Our target is a bacterial ABM domain-containing protein: MSAKYSNVVRFMVKPGMNDAFEKAVHSGGGLHNGELHQVFIKTGDRSYCGWSFWESEEAMVAARPELIEYLDTCREYLEEISPELGVTDPVSGPVIHDISRD

We start from this antibody Fv: VH: EVQLVESGGGLVKPGGSLRLSCAASGFTFSKFSMHWVRQTPEKRLEWVATITGERGYTYFPDSVKGRFTISRDNAKNSLYLQMNSLRAEDTAVYYCARDKTANWLYDRPIFGVWGQGTTVTVSS VL: DIVMTQTPLSLSVTPGQPASISCKSSQRIGGKSKSYGANWYLQKPGQSPQLLIYYTSKRASGVPDRFSGSGSGTDFTLKISRVEAEDVGVYYCMQGKYFPLTFGGGTKVEIK

Structure prediction before any mutation:
């Protein structure tokens, strides 16, 4: 099933909290209902990006309670990015191009 | 300084329509989810509508779904509530509220800033 | 819909004495361990509501440390260690995890 919607979330972890954050990510369980793929990357010393692909926008929105619960498991490890953003910097949108090697 | 100023309240007969406005200042309006919350004469608080920042996804409780529409004009820093088919139970003070942060998907709405309110009275 | 049940409906408190307000949700609104699920608002006489406590226990900016929040799962509490005259008003709890967003019925706090 091809993803129709995606979201990306940027994080900054507190000094010394990288291992705790990464452990929480690894322990986060499987995919949420309607989530097709999930990737986390480390983008700098204390910066990370989580990336999810969804079967639809509606599926992502319906997962909101699970996404909130997930953030709660790692909130203590996260640094405030700005007063306006809090601890996450999210963006989402429809998938407009999807190419895979096979 | 973050400010929210509601307007457009008044007296209206059942079945009528009314449009509320909220003028926002002191923050990057387009990034924040905005809400309407009403307070009944019995002093109960009831959430009425949400519109998210950026994508503009909307939410309503069943009590107003299909009758009320929430919209925003990011160029004018303005939030609107169009209320149609008004009923006596819609009588309330209507508050405009902003989330504490710009993160609706991974975080709970937290009504960090409230306006002064505008009064809507639905009466024969 | 998640029902938020506040008790008591009103409190009459001698100045300087503690006060405690309970809020129970009809289903779990927090995480598996410590909960971030409850927000508290205060509406002083003649004013709009204002944020008091968020993430169950975090005080909003400018809120005195005599206010504290706690709770987990479905049971949440707001405590005022020493009630002062300016604490008079109606206190509301709220959950934001699930739409529709829902408030408790309010607790009126008065000085006797």

Residues are numbered sequentially along each chain. HC and LC mark the binder's heavy and light chains, and residues without a prefix belong to the target. Nothing here is measured: structures and binding effects alike are computational predictions.

The site has a helical stretch from E57 to E76, which mixes hydrophobic residues such as V61 and I68 with charged ones such as R64, D72 and R75. Strands contribute Y5, N7, V9 and P90, and a loop presents P83 through G86. CDR-H3 reaches all three regions, while the light chain meets the helical stretch.

We begin with LC G96V, at a CDR-L3 glycine whose backbone hydrogen-bonds to R64. With this mutation, predicted binding comes out about equal to that of the starting design, which remains the running best. The valine makes no lasting contact, and LC K97 also loses its backbone bond to R64, so these bonds appear dispensable.

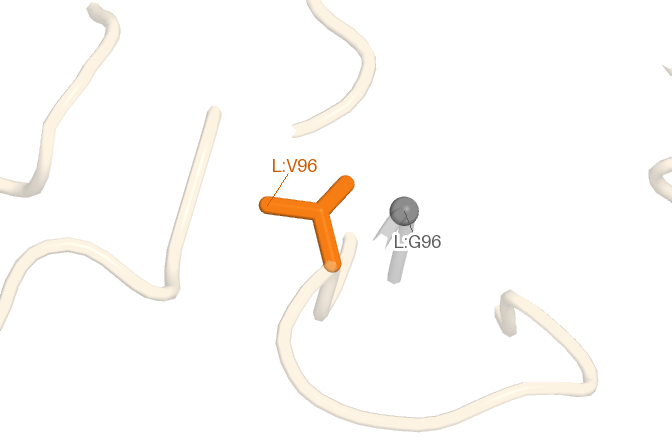
LC G96V has no target residue near enough to draw; close-ups show the old side chain in gray, the new in orange and any target residues in blue. These views use one predicted model apiece and draw its polar contacts as dashes; the description keeps to bonds found in a majority of the models.

Next the binder is changed by HC R108Y. This CDR-H3 arginine lies against I68 and forms a salt bridge with D72, close to the like charge of R75. What follows for predicted binding is no net effect, so arginine stays. Tyrosine touches both I68 and D72 and hydrogen-bonds to the latter, plausibly a fair exchange for the salt bridge.

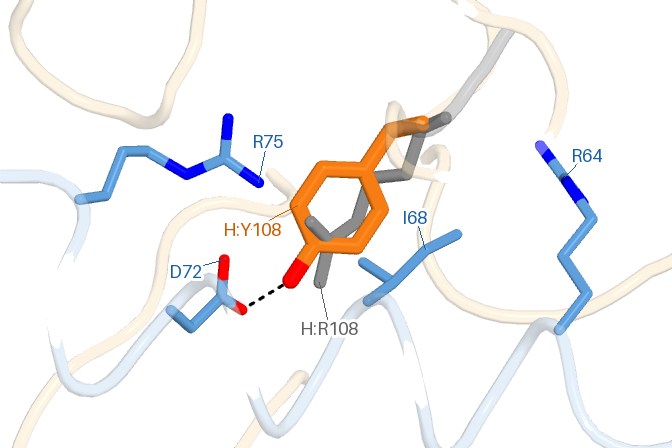
HC R108Y is shown with R64, I68, D72 and R75.

Its neighbor HC D107 forms a salt bridge with R75. Given HC D107F, the variant is expected to fall far short of the running best. It cannot be placed reliably on the target, so we can only suspect that losing the charge pair, adding a bulky ring, or both are responsible.

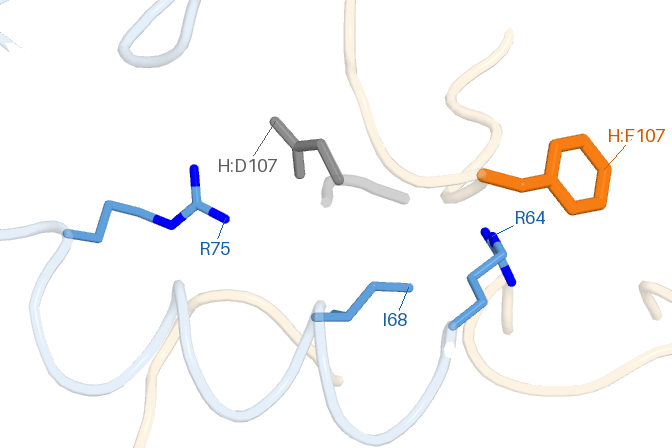
HC D107F is laid onto the earlier design's pose, beside R64, I68 and R75.

In CDR-L1, LC Y36 rests against D72 and R75. The prediction for LC Y36K is that it reduces affinity. Lysine still touches D72 but leaves R75. An aromatic ring can lie favorably against arginine, whereas another positive charge is probably a poor neighbor.

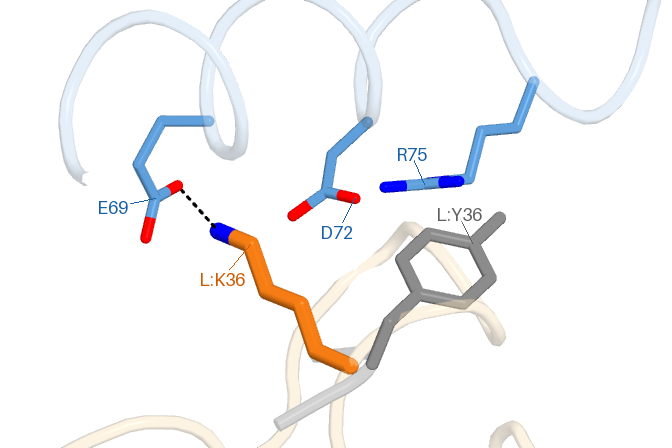
LC Y36K is shown with E69, D72 and R75.

LC Y36V replaces that same ring beside D72 and R75 with a small, branched side chain. Predicted binding drops. Valine keeps only the D72 contact, which suggests that lysine's charge is not the whole story and that lost contact with R75 matters too.

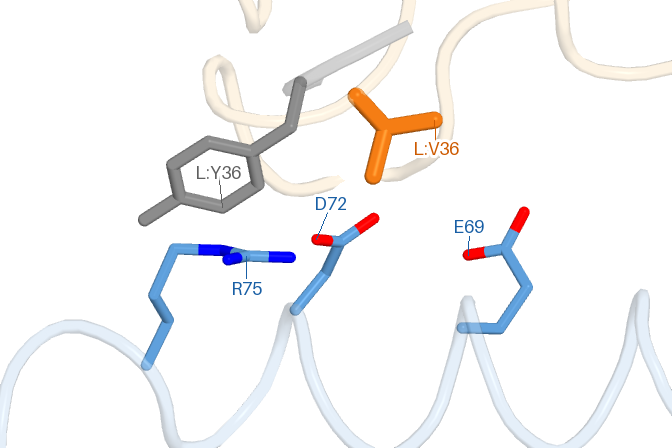
LC Y36V appears alongside E69, D72 and R75.

Over in CDR-H1, HC T28 only grazes E84. For binding, HC T28Y is predicted to be neutral, and it is not kept. The tyrosine finds no stable partner, and HC T101 loses contact with L85. Extra bulk here seems to add nothing useful.

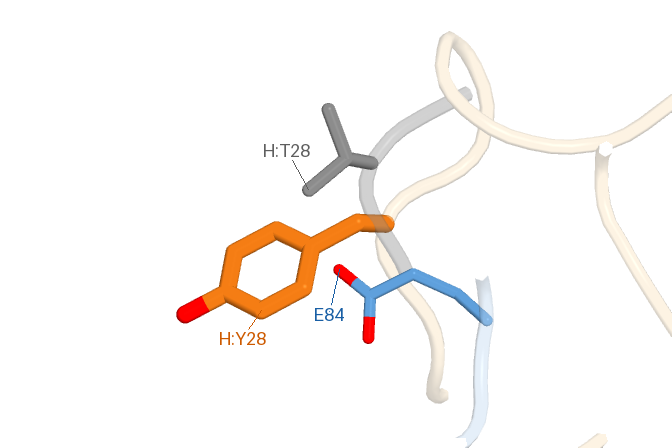
HC T28Y is shown with E84.

LC K32N removes a CDR-L1 charge that just brushes E69. With it, computed binding comes out about level with the running best. Asparagine makes no persistent contact, and there was probably little to lose at this edge of the interface.

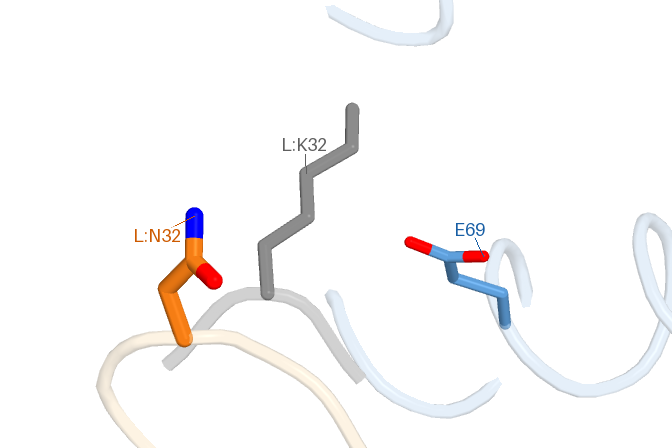
LC K32N is shown with E69.

We return to the tyrosine against D72 and R75, changing the binder by LC Y36Q. The predicted result is no net effect, so tyrosine stays. Glutamine also gives up R75, but it hydrogen-bonds to D72. Among other shifts, LC S33 meets D72 and HC Y106 gains a backbone hydrogen bond with R75. These gains may provide compensation that lysine and valine lack.

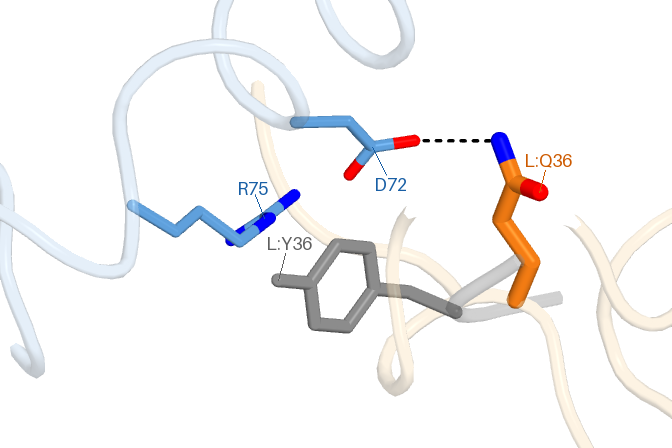
LC Y36Q appears with D72 and R75.

In CDR-H2, HC R55 hydrogen-bonds to Y5 and forms a salt bridge with E57. Given HC R55M, the variant is expected to equal the running best. Methionine lies against E57 without either polar interaction. Such interactions compete with water, which may be why simple packing can replace them.

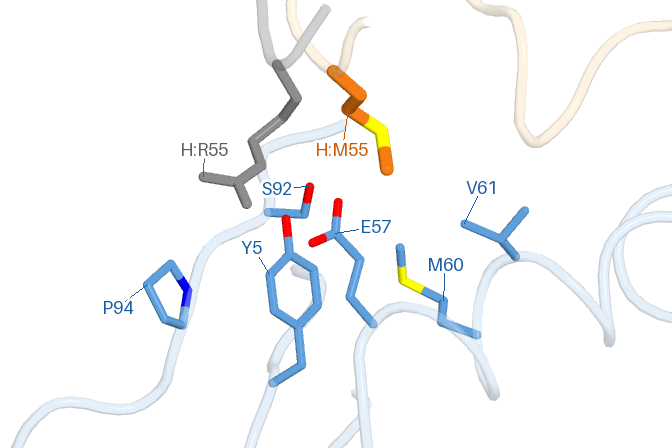
HC R55M is shown among target residues including Y5, E57, M60 and V61.

HC K100I alters a CDR-H3 lysine that scarcely reaches P83. The mutation is predicted to be affinity-reducing. No dependable bound arrangement emerges, and the faint original contact does not explain the loss.

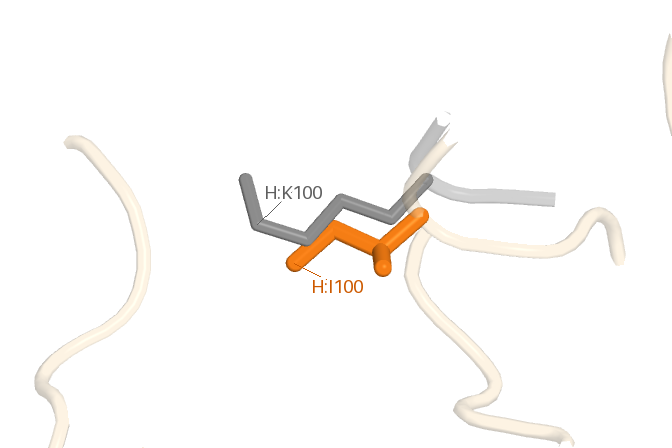
HC K100I is shown with no target residue close enough to draw.

LC K97 in CDR-L3 has a backbone hydrogen bond to R64, contact with P65 and a salt bridge to E69. Given LC K97V, modelled binding stays level. Valine holds none of these contacts, while HC N103 gains a hydrogen bond to the T88 backbone. Even a well-connected residue can apparently be replaceable. The starting design is still the running best.

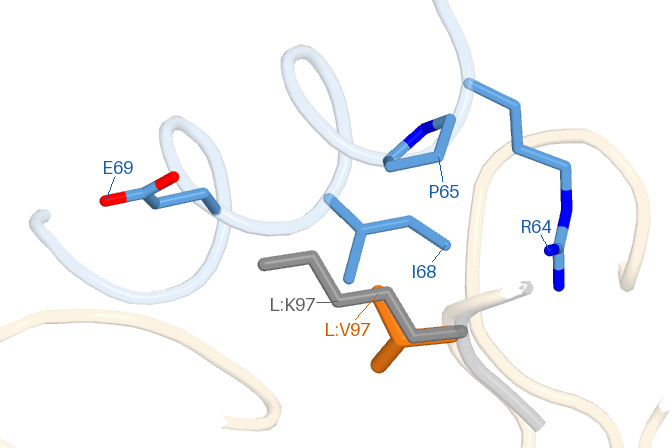
LC K97V is shown with R64, P65, I68 and E69.

Back in CDR-H3, HC T101 sits against L85 in the target's loop. For predicted binding, HC T101Y is strongly beneficial, and this variant becomes the running best. Tyrosine spreads across P83, E84, L85 and G86. Its broad ring probably covers loop surface that threonine cannot reach, outweighing losses elsewhere, such as the contact of HC L105 with L67.

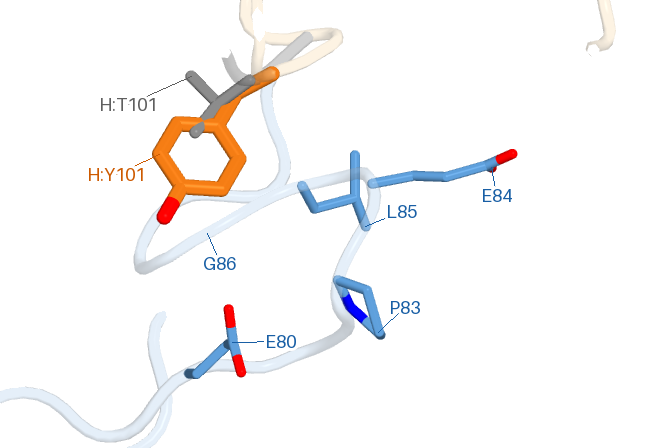
HC T101Y is shown with E80, P83, E84, L85 and G86.

Carrying HC T101Y forward, we come to HC R108M, at the arginine that touches I68 and pairs with D72. With this mutation, predicted binding comes out far weaker than for the running best. Methionine only skims R64 and I68, and a salt bridge from LC K34 to E76 also disappears. Since tyrosine is tolerated here in the starting design, the likely need is I68 packing plus a polar bond to D72, rather than positive charge itself.

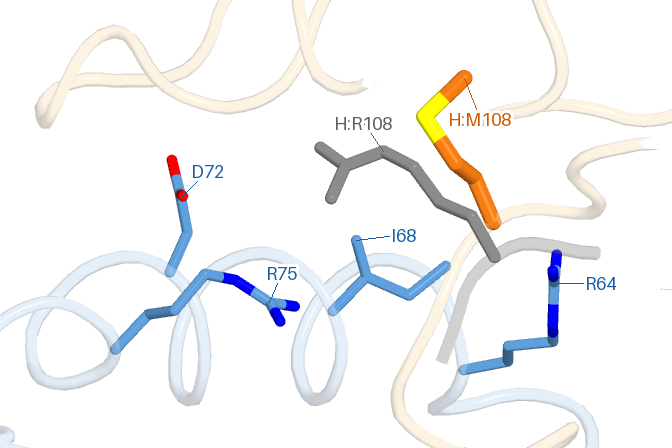
HC R108M appears with R64, I68, D72 and R75.

Now the binder is changed by LC Y36L, again at the ring against D72 and R75. What follows is a predicted impairment of binding. Leucine touches D72 alone. Like lysine and valine, it offers neither tyrosine's R75 contact nor glutamine's hydrogen bond, so hydrophobic bulk seems insufficient.

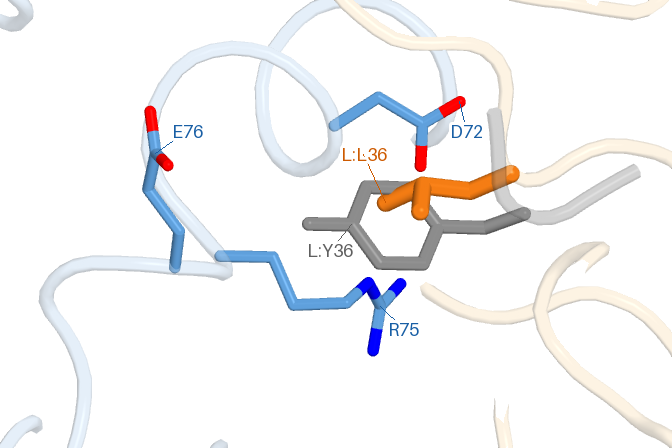
LC Y36L is shown with D72, R75 and E76.

LC F99 in CDR-L3 leans on R64. The computed effect of LC F99E is to reduce affinity. Glutamate could in principle pair with that arginine, but it settles on no target residue, and LC G96 loses its backbone bond to R64. The likely cost is trading a packed ring for a charge without a target partner.

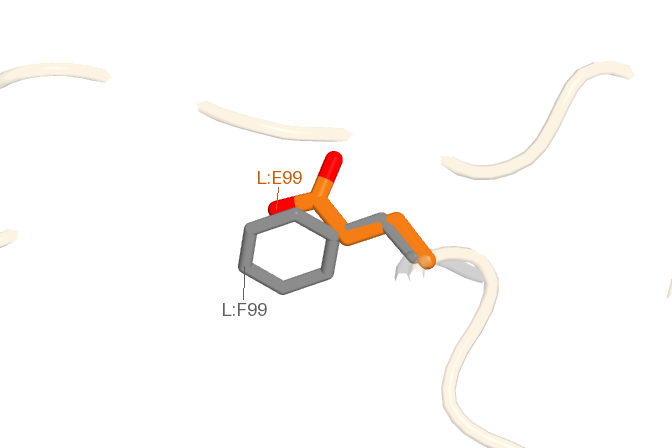
LC F99E is shown with the old binder laid onto the new pose and no target residue near enough to draw.

In the running best, HC D107 pairs with R75, touches L71 and makes a backbone hydrogen bond to R64. Given HC D107L, predicted binding drops. Leucine loses all of these and merely grazes I68. Together with the phenylalanine variant, this points to the charge pair with R75 as something a hydrophobic side chain cannot replace.

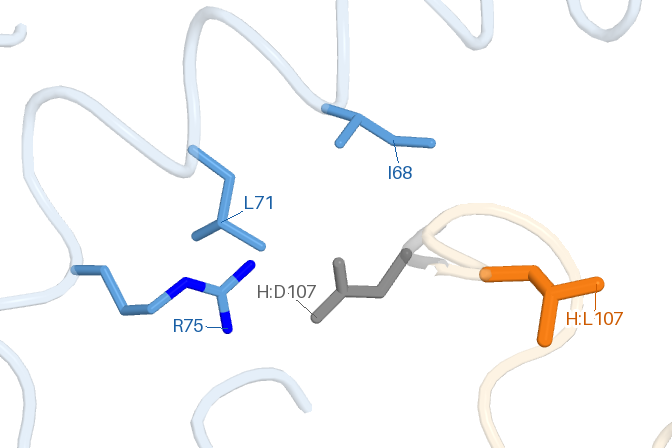
HC D107L is shown with I68, L71 and R75.

HC P109I replaces a CDR-H3 proline in only marginal contact with R64. For binding, the mutation is predicted to be beneficial, and it is kept. Isoleucine hardly touches R64 either, so its own contacts do not explain the gain. Elsewhere, HC T28 gains hydrogen bonds to E84 and HC W104 regains its backbone bond to R64, while some packing is lost, including that of HC R108 on I68. Removing proline's backbone constraint may let CDR-H3 settle differently.

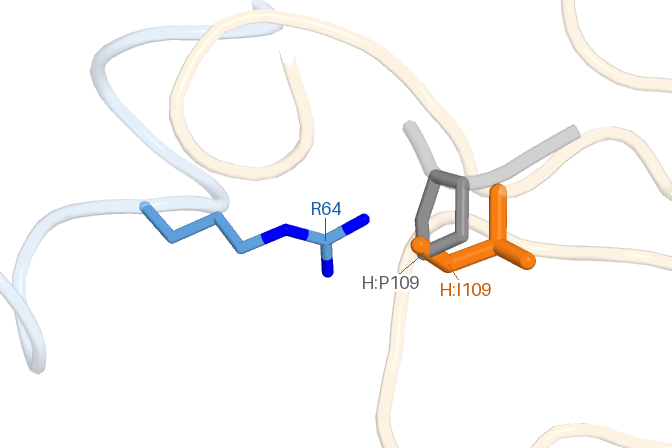
HC P109I is shown with R64.

The best design overall carries HC T101Y and HC P109I, has a confidently modelled interface, and is predicted to bind far better than the start: VH: EVQLVESGGGLVKPGGSLRLSCAASGFTFSKFSMHWVRQTPEKRLEWVATITGERGYTYFPDSVKGRFTISRDNAKNSLYLQMNSLRAEDTAVYYCARDKYANWLYDRIIFGVWGQGTTVTVSS VL: DIVMTQTPLSLSVTPGQPASISCKSSQRIGGKSKSYGANWYLQKPGQSPQLLIYYTSKRASGVPDRFSGSGSGTDFTLKISRVEAEDVGVYYCMQGKYFPLTFGGGTKVEIK

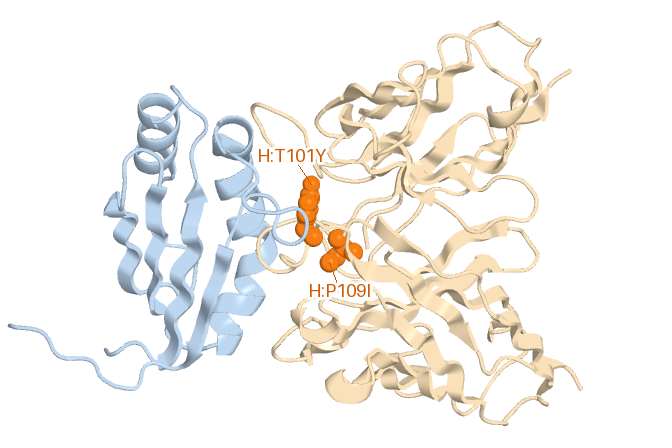
The whole final complex shows the target in pale blue, the binder in pale orange and the side chains that differ from the start as orange spheres.

So what does this target want? The predictions favor an interface carried by CDR-H3, with a broad aromatic side chain at HC 101 over the P83 to G86 loop, aspartate at HC 107 facing R75, and a polar partner for D72 at HC 108. They also prefer isoleucine to proline at HC 109, probably for indirect reasons. HC W104, HC L105 and HC Y106 supply packing against the helical stretch and strands, though no variant tests them.

On the light chain, the predictions favor aromatic rings near the target's arginines: phenylalanine over glutamate at LC 99, and tyrosine at LC 36, where a hydrogen-bonding glutamine also serves. HC 28, HC 55, LC 32, LC 96 and LC 97 each tolerate the mutation tried, without gain. The predictions argue against purely hydrophobic replacements for HC K100, HC D107 or HC R108, and against lysine, valine or leucine at LC 36.